# Nanobody mutations against a Roseobacteraceae thioesterase domain-containing protein

Target, the thioesterase domain-containing protein or one domain of it: MLRDCEPSGIVFLPRYFDMVHTVIENWLDEALDWPMSQIQGSDGLSVPFVNISADFPAPSRLGDRLTWRLAVREMRRSSMWLELTGTTGAETRVEVTGTLVLSEAVALRTRRWPDAITERVKDYLVAPDGKARKIAE

Starting nanobody (both chains are numbered sequentially): QLQLVESGGGLVQAGGSMRLSCAASGSVSNNIMGWHRQAPGKQRELVAAYTNFLTSYDDSVKGRFTISRDNTKNTVYLQMNSLKVEDTAVYYCARVDFGLEDDLPYWGQGTQVTVSS

Modelled complex:
């Protein structure tokens, strides 16, 4: 871990994954009105990634503040392909792509997105070349 | 076209162990993969499933069965320990693809597991 971070405070890769999870949980709660406590609790569901990848076009430093933007590139019956972009000013520091799936928490049996969630996701559903929407600082 | 081929089934005595294999003609790393079983006269039921980040087991096999994979061989395994007569079934490998309207499982042909007392 320390070998992957220069003394100048370049952000560790595990820290980026923590940021992404936090950004997504906040997005579900604040944008979709669907907090993780309800999803995992009363609904008995989970929203895991089935895949995730990240690119780092420019290095970030420890303490850099990222502005996060999110685009949903495709929404299917039980899955959602999304992109997240972290920027500092006009410079892109991290690009994340991944697929979330809605499943029963215990059985990993897929479940259809609730109609209310599908409706609220529309504000973030953009073509692959379309602009992502700011969701966090 | 994705193909899934199960192997490793057969006859085993109660209390014994067996390992099933599922060879896939495509990737097993970016989807939900699972093992299902169907006993005579019963509905097919999920036994174990995994993603890259989570595994899940039916309560009836928890602690006795372990799902695993080898991504370099596109192969999924089911290690079955402490087998019981009620584990007798045809075991099917599945990959769930995420569709616009339906999540379409791809099924193998199945492998018979028979547990004798």
């Amino acid at each position: 871990m320390l070998r992957d971070c220069e003394p100048s405070g370049i952000v560790f890769l595990p820290r980026y994954f923590d940021m992404v999870h936090t950004v997504i949980e906040n997005w579900l709660d604040e944008a979709l009105d669907w907090p993780m406590s309800q999803i995992q609790g009363s609904d008995g569901l989970s929203v895991p990634f089935v895949n995730i990848s990240a690119d780092f076009p420019a290095p970030s430093r420890l303490g850099d503040r990222l502005t996060w933007r999110l685009a949903v590139r495709e929404m299917r019956r039980s899955s959602m392909w999304l992109e997240l972009t972290g920027t500092t000013g006009a410079e892109t520091r991290v690009e994340v792509t991944g697929t979330l799936v809605l499943s029963e928490a215990v059985a990993l049996r897929t479940r259809r997105w609730p109609d209310a969630i599908t409706e609220r996701v529309k504000d973030y559903l953009v073509a692959p070349d379309g602009k992502a929407r700011k969701i966090a600082e | 076209q994705l193909q899934l081929v199960e192997s490793g089934g057969g006859l085993v005595q109660a209390g014994g162990s067996m390992r099933l294999s599922c060879a896939a003609s495509g990737s097993v790393s970016n989807n939900i993969m699972g093992w299902h079983r169907q006993a005579p006269g019963k509905q097919r039921e999920l036994v174990a499933a995994y993603t890259n980040f989570l595994t899940s087991y039916d309560d009836s096999v928890k602690g006795r069965f372990t799902i695993s994979r080898d991504n370099t061989k596109n192969t999924v395994y089911l290690q079955m320990n402490s087998l019981k007569v009620e584990d007798t079934a045809v075991y099917y490998c599945a990959r769930v693809d995420f569709g616009l309207e339906d999540d379409l499982p791809y099924w193998g042909q199945g492998t018979q597991v028979t547990v004798s007392s």

All structures and outcomes here are computed predictions, with no affinity measurements behind them.

## Tyrosine in place of Leu100

What does an aromatic side chain do at this position in the binder's CDR3 loop?

Result: A predicted gain, and the candidate becomes the baseline, the design to beat. Leu100 lies against target Arg76 and shares a backbone hydrogen bond with Arg77. Tyrosine loses that bond but keeps the Arg76 contact, and it both touches and hydrogen-bonds to target Glu74. Its long, hydroxyl-tipped side chain probably suits this charged patch. Binder Phe53 also picks up a contact with target Asn51.

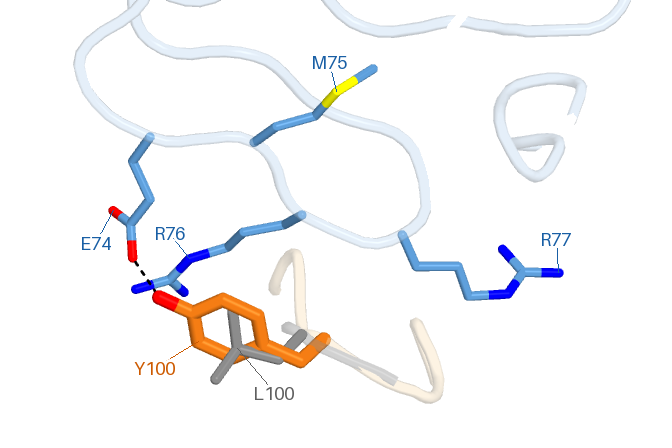
Tyrosine (orange) in place of Leu100 (gray), with target Glu74, Met75, Arg76 and Arg77 in blue. Throughout, dashed lines are the polar contacts of just the one model drawn; only those that persist from model to model count as bonds in the text.

## Methionine in place of Phe98

How does a flexible hydrophobic chain compare with a ring in CDR3?

Result: The candidate scores below the baseline, so Phe98 stays. Methionine keeps the contacts with target Val50, Ser79 and Val101 and the backbone hydrogen bond to Arg76, but loses Thr110. The broad ring probably fills this site more fully, and a new hydrogen bond from binder Thr51 to the backbone of target Phe49 does not make up the difference.

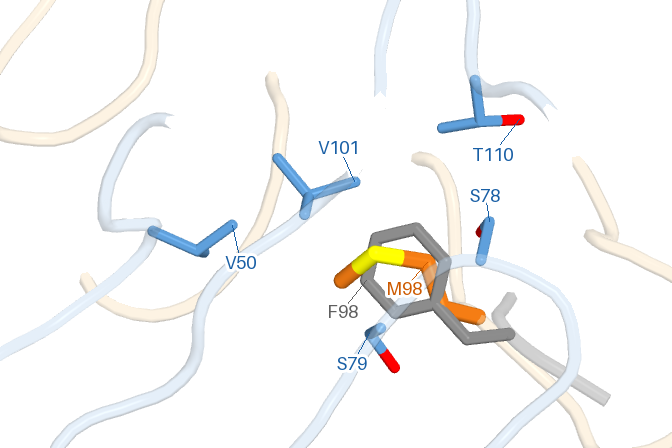
Methionine in place of Phe98, with target Val50, Ser78, Ser79, Val101 and Thr110.

## Isoleucine in place of Gly99

What happens when the CDR3 glycine acquires a branched side chain?

Result: A large predicted loss, and Gly99 stays. Glycine makes a backbone-to-backbone hydrogen bond with target Arg77. The candidate cannot be placed reliably on the target, so its contacts are unknown. The loop may need a shape or a close approach that glycine allows.

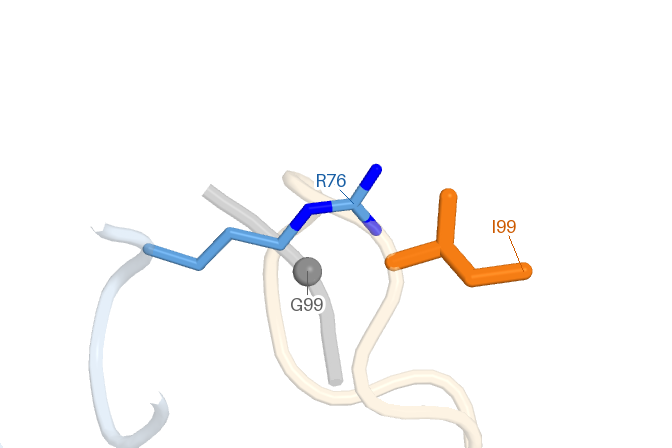
Isoleucine in place of Gly99, laid onto the baseline pose beside target Arg76.

## Leucine in place of Ser56

How does a larger, nonpolar residue fare here in the binder's CDR2 loop?

Result: Predicted binding is reduced, and the mutation is dropped. Serine hydrogen-bonds to the backbone of target Val106 and touches Leu108. Leucine trades that bond for packing along target Val106, Ala107 and Leu108, while binder Ile32 loses contact with target Val101. Leucine may be too bulky to sit comfortably against this loop.

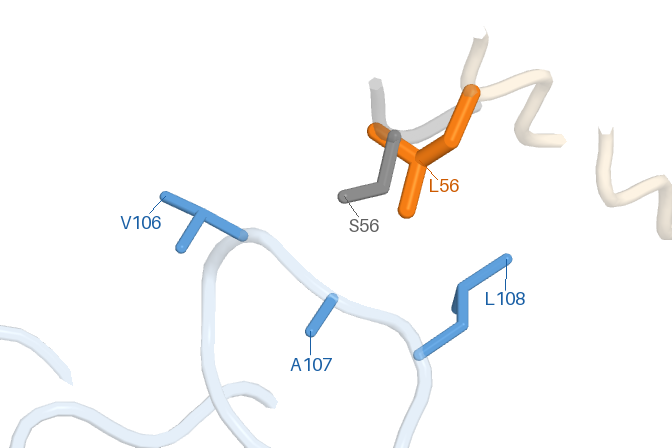
Leucine in place of Ser56, with target Val106, Ala107 and Leu108.

## Leucine in place of Thr51

What does leucine do at this other small, polar CDR2 position?

Result: The modelled interaction gets stronger, and Leu51 joins the baseline. Threonine touches target Val50 and Leu108; leucine keeps both and reaches Pro48, plausibly a better match for this nonpolar patch. Neighbouring contacts shift too. Binder Asn52 gains a hydrogen bond to the backbone of target Phe49, binder Ile32 leaves target Val101, and binder Phe53 leaves target Phe49 and Asn51.

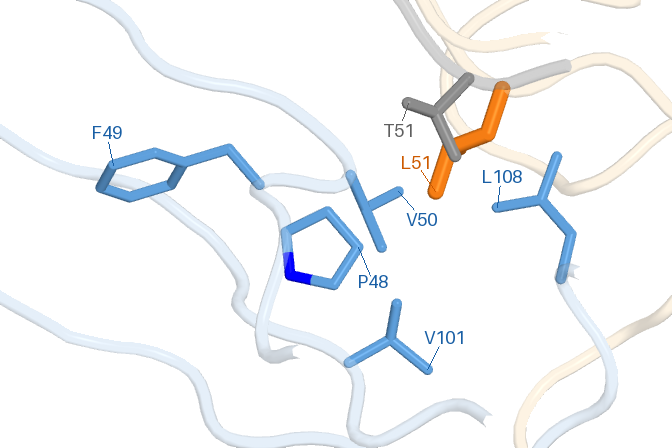
Leucine in place of Thr51, with target Pro48, Phe49, Val50, Val101 and Leu108.

## Tyrosine in place of Asn31

What follows from exchanging an amide for a ring in the binder's CDR1 loop?

Result: This candidate scores above the baseline and replaces it. Asparagine and tyrosine both only graze target Val50, so the contacts do not explain the gain.

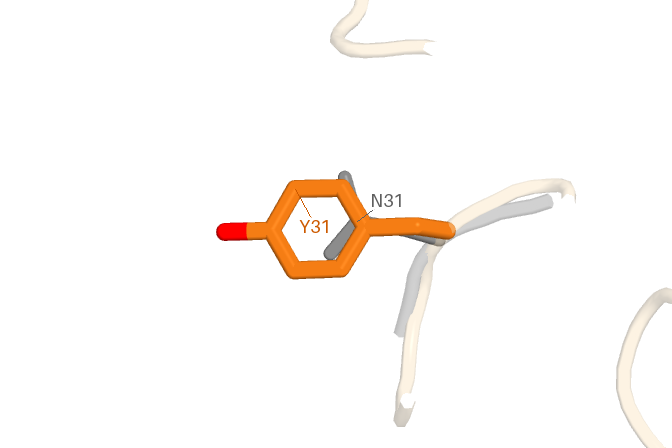
Tyrosine in place of Asn31, with no target residue near enough to draw.

## Phenylalanine in place of Leu51

How does this CDR2 position respond to a larger, aromatic side chain?

Result: Predicted binding is sharply reduced, and Leu51 stays. In the current baseline, leucine touches target Pro48 and Leu108. Phenylalanine adds Val50 and Val101, and the backbone of binder Glu101 gains a hydrogen bond to target Arg77. These extra contacts do not account for the loss; perhaps the rigid ring crowds a space that fits leucine.

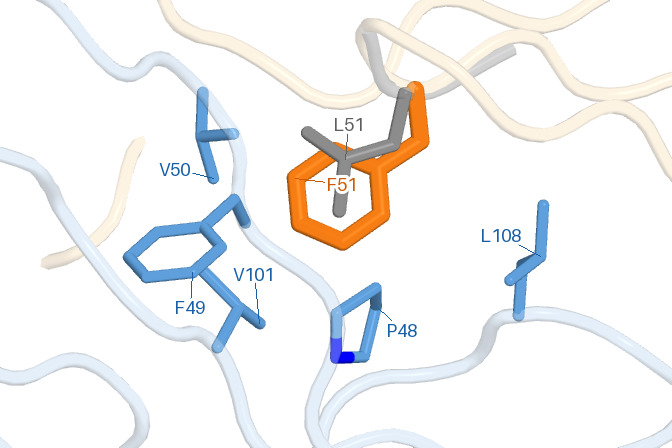
Phenylalanine in place of Leu51, with the baseline laid onto the new pose near target Pro48, Phe49, Val50, Val101 and Leu108.

## Serine in place of Glu101

What is the effect of removing this negative charge from CDR3?

Result: Predicted binding is essentially unchanged, and the baseline keeps Glu101. Glutamate only brushes target Arg77 and Arg112, and serine only brushes Arg77. An acid near arginines evidently need not contribute much.

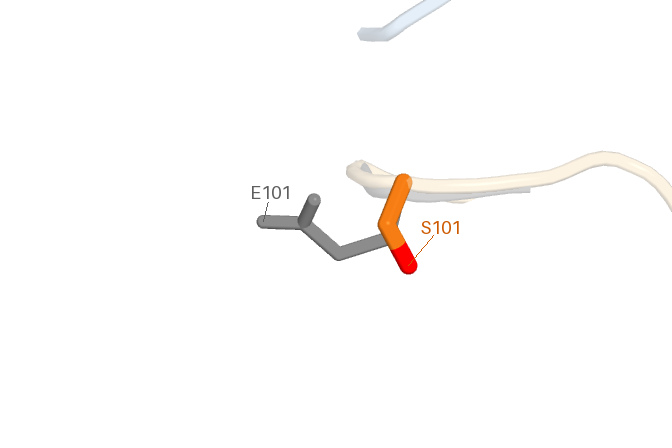
Serine in place of Glu101, with no target residue within drawing range.

## Isoleucine in place of Gly99, alongside Tyr31 and Leu51

How does this mutation fare now that the binder's other loops have changed?

Result: The candidate scores far below the baseline and is set aside. Again it has no dependable pose, so the fate of glycine's backbone bond to target Arg77 cannot be seen. The repeated loss suggests a constraint within CDR3 that the other mutations do not relieve.

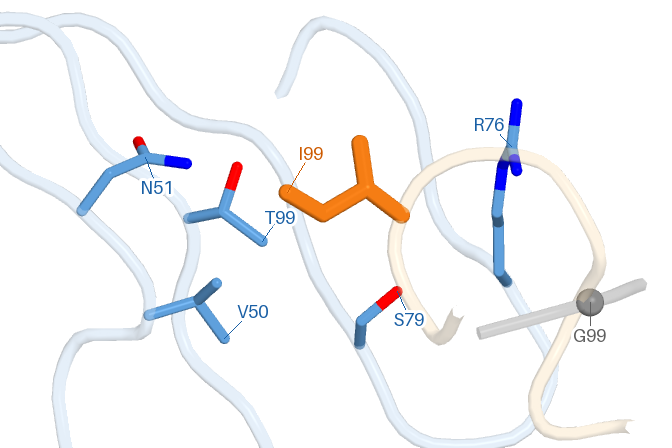
Isoleucine in place of Gly99, laid onto the baseline pose with target Val50, Asn51, Arg76, Ser79 and Thr99.

## Asparagine in place of Gly99

What does a polar side chain do at the same position?

Result: The modelled interaction gets much weaker, so glycine remains. Asparagine loses the backbone bond to target Arg77 and scarcely reaches Arg76. Binder Tyr100 loses its hydrogen bond to target Glu74 and its packing against Arg76. Binder Asp103 loses its salt bridge with target Arg77, though it gains a bond to the Ser78 backbone. Since isoleucine also fares badly, the likely problem is having a side chain here at all.

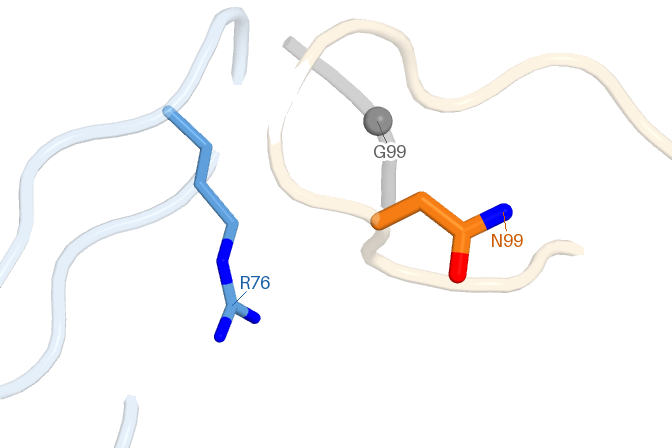
Asparagine in place of Gly99, beside target Arg76.

## Asparagine in place of Asp102

What happens when this CDR3 acid becomes a neutral amide of similar size?

Result: The candidate scores about level with the baseline and is not carried forward. Either residue makes only glancing contact with target Arg77, so this charge appears to matter little.

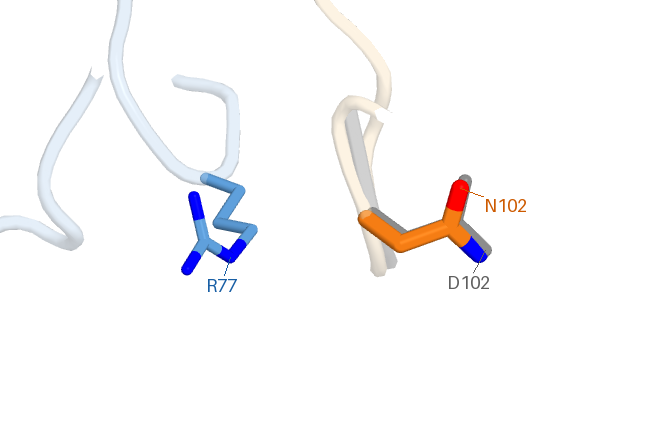
Asparagine in place of Asp102, beside target Arg77.

## Glycine in place of Phe53

What comes of removing a CDR2 side chain entirely?

Result: Predicted binding is improved, and Gly53 enters the baseline. Phe53 has no persistent target contact by this stage, and neither does glycine. Binder Asn30, however, now touches and hydrogen-bonds to target Asn51, while binder Asn52 exchanges its bond to the backbone of target Val50 for packing against that residue. Glycine may give its neighbours room or flexibility to settle.

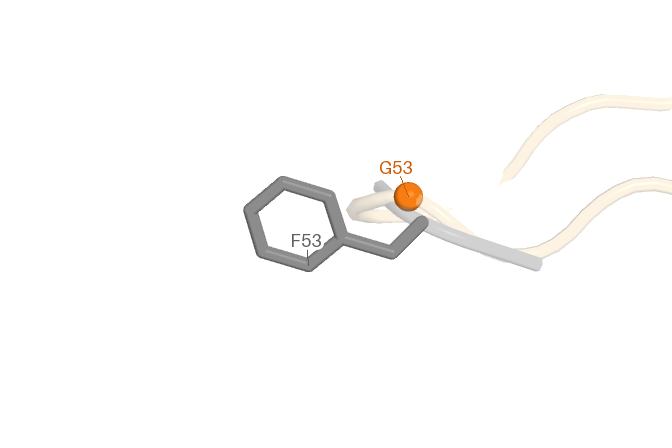
Glycine in place of Phe53, with no target residue close enough to show.

## Threonine in place of Asp103

How does a hydroxyl compare with a carboxylate at this CDR3 position?

Result: The mutation is predicted to weaken binding greatly, and Asp103 stays. Aspartate forms a salt bridge with target Arg77 and hydrogen bonds to Ser78 and Thr110. No reliable pose emerges for the candidate, but neutral threonine cannot form a salt bridge, which probably contributes to the loss.

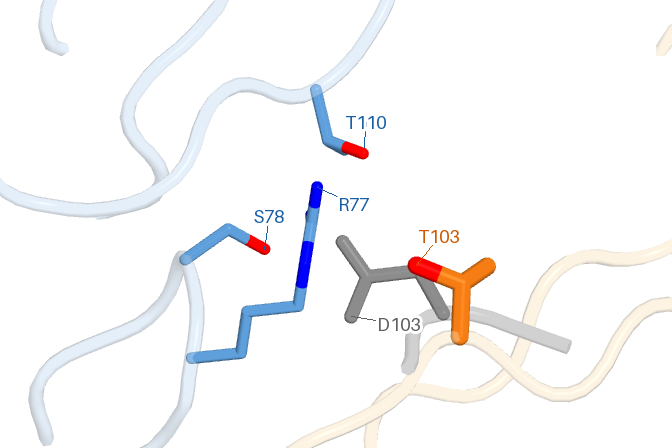
Threonine in place of Asp103, laid onto the baseline pose with target Arg77, Ser78 and Thr110.

## Valine in place of Ser56

What does a compact nonpolar residue do at this CDR2 position?

Result: There is no clear predicted change, and Ser56 is retained. In this baseline, serine hydrogen-bonds to the backbone of target Ala107 and rests against Ala107 and Leu108. Valine lacks the bond but adds target Val106 to those contacts. Packing may offset the lost bond, provided the side chain is smaller than leucine.

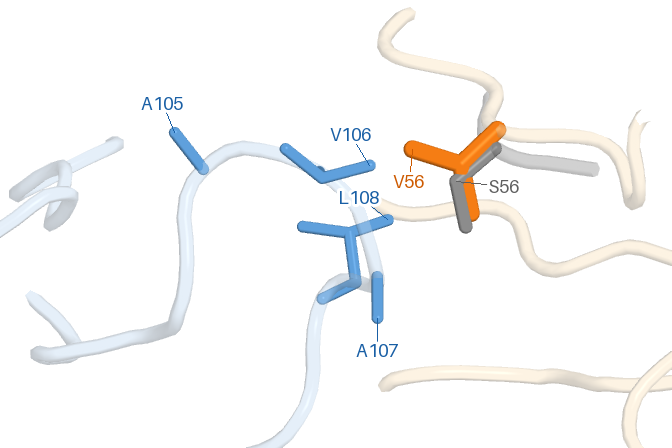
Valine in place of Ser56, with target Ala105, Val106, Ala107 and Leu108.

## Isoleucine in place of Thr55

What if the neighbouring CDR2 residue becomes more hydrophobic?

Result: Predicted binding stays about the same, and the baseline keeps Thr55. Both side chains merely skim target Leu108, so the added nonpolar surface seems to find little to cover.

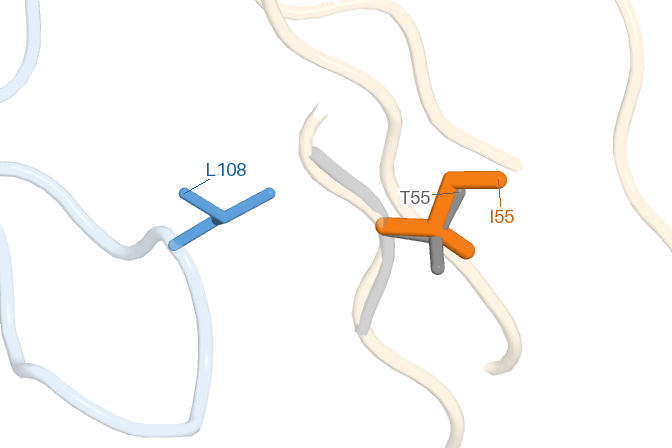
Isoleucine in place of Thr55, beside target Leu108.

## Glutamate in place of Asn52

How does a longer, charged side chain compare with this CDR2 amide?

Result: A large predicted loss leaves Asn52 in the baseline. Glutamate still touches target Val50 but loses the hydrogen bond to the Phe49 backbone. Binder Leu51 also parts from target Pro48, and binder Phe98 from target Val50. Unlike an amide, a carboxylate cannot donate a hydrogen bond, and its charge probably suits these nonpolar surroundings poorly.

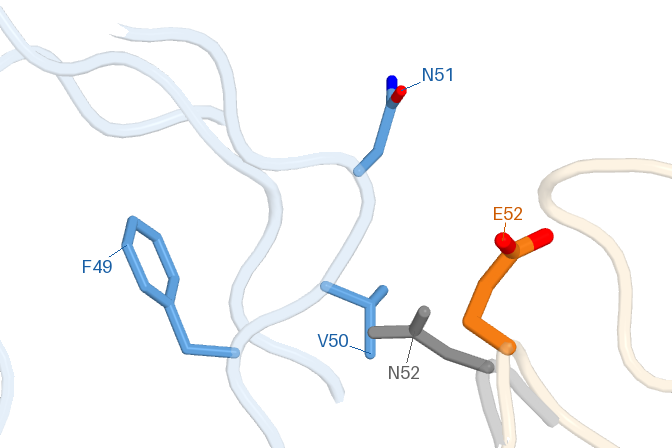
Glutamate in place of Asn52, with target Phe49, Val50 and Asn51.

## Leucine in place of Asp103

What happens with a nonpolar residue of roughly aspartate's shape?

Result: The candidate scores below the baseline and is not kept. The salt bridge to target Arg77 and the hydrogen bonds to Ser78 and Thr110 disappear. The binder adopts a different pose, with leucine against target Leu108 and Thr110. That packing may explain why the loss is smaller than with threonine.

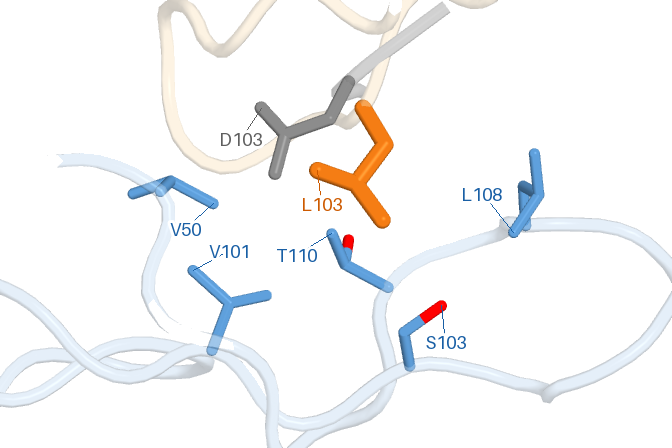
Leucine in place of Asp103, with the baseline laid onto the new pose near target Val50, Val101, Ser103, Leu108 and Thr110.

## Methionine in place of Ile32

What does a longer, unbranched side chain do in CDR1?

Result: The modelled interaction gets weaker, and Ile32 stays. Isoleucine only grazes target Leu108 and Thr110, whereas methionine settles against both. The closer contact does not explain the loss, though restraining a flexible chain may carry a cost.

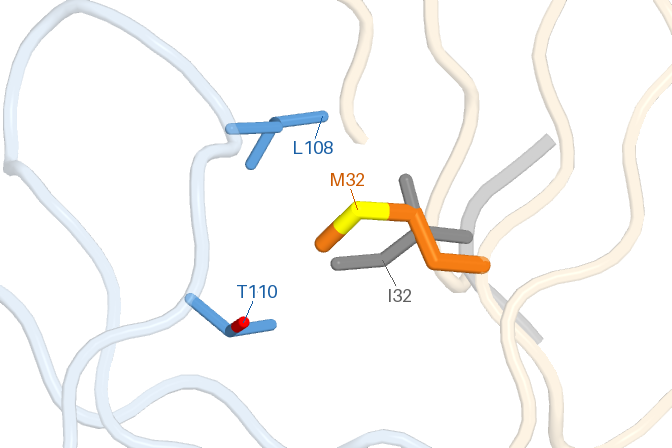
Methionine in place of Ile32, with target Leu108 and Thr110.

## The resulting design

The best design overall carries tyrosine in place of Asn31, leucine in place of Thr51, glycine in place of Phe53 and tyrosine in place of Leu100. It scores far above the start, and its interface is predicted with confidence.

Final nanobody: QLQLVESGGGLVQAGGSMRLSCAASGSVSNYIMGWHRQAPGKQRELVAAYLNGLTSYDDSVKGRFTISRDNTKNTVYLQMNSLKVEDTAVYYCARVDFGYEDDLPYWGQGTQVTVSS

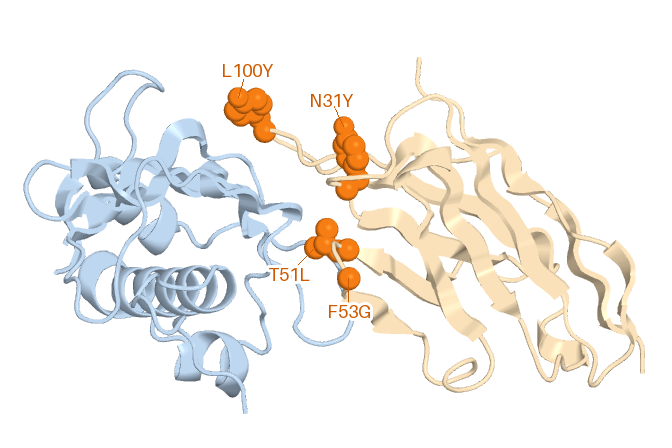
The final complex, with the target pale blue, the binder pale orange and side chains that differ from the start as orange spheres.

## What this target wants from a binder

In CDR3, the predictions favor Phe98 against target Val50, Ser79, Val101 and Thr110, followed by Gly99, whose backbone pairs with that of target Arg77. They favor Tyr100 reaching target Glu74 and Arg76, and acidic Asp103 engaging target Arg77, Ser78 and Thr110.

In CDR2, they favor medium-sized, nonpolar Leu51 against target Pro48, Val50 and Leu108, the Asn52 amide beside the backbone of target Phe49, and a small residue, serine or valine, at position 56. Binder Tyr31 and Gly53 are also preferred despite little or no direct contact, while binder positions 55, 101 and 102 tolerate the mutations tried.

The predictions argue against adding a side chain at binder position 99, removing the acid at 103, or placing glutamate at 52, phenylalanine at 51, leucine at 56 or methionine at 32 or 98. Several of these touch more of the target yet score lower, so suitable size and chemistry appear to matter more than added contact.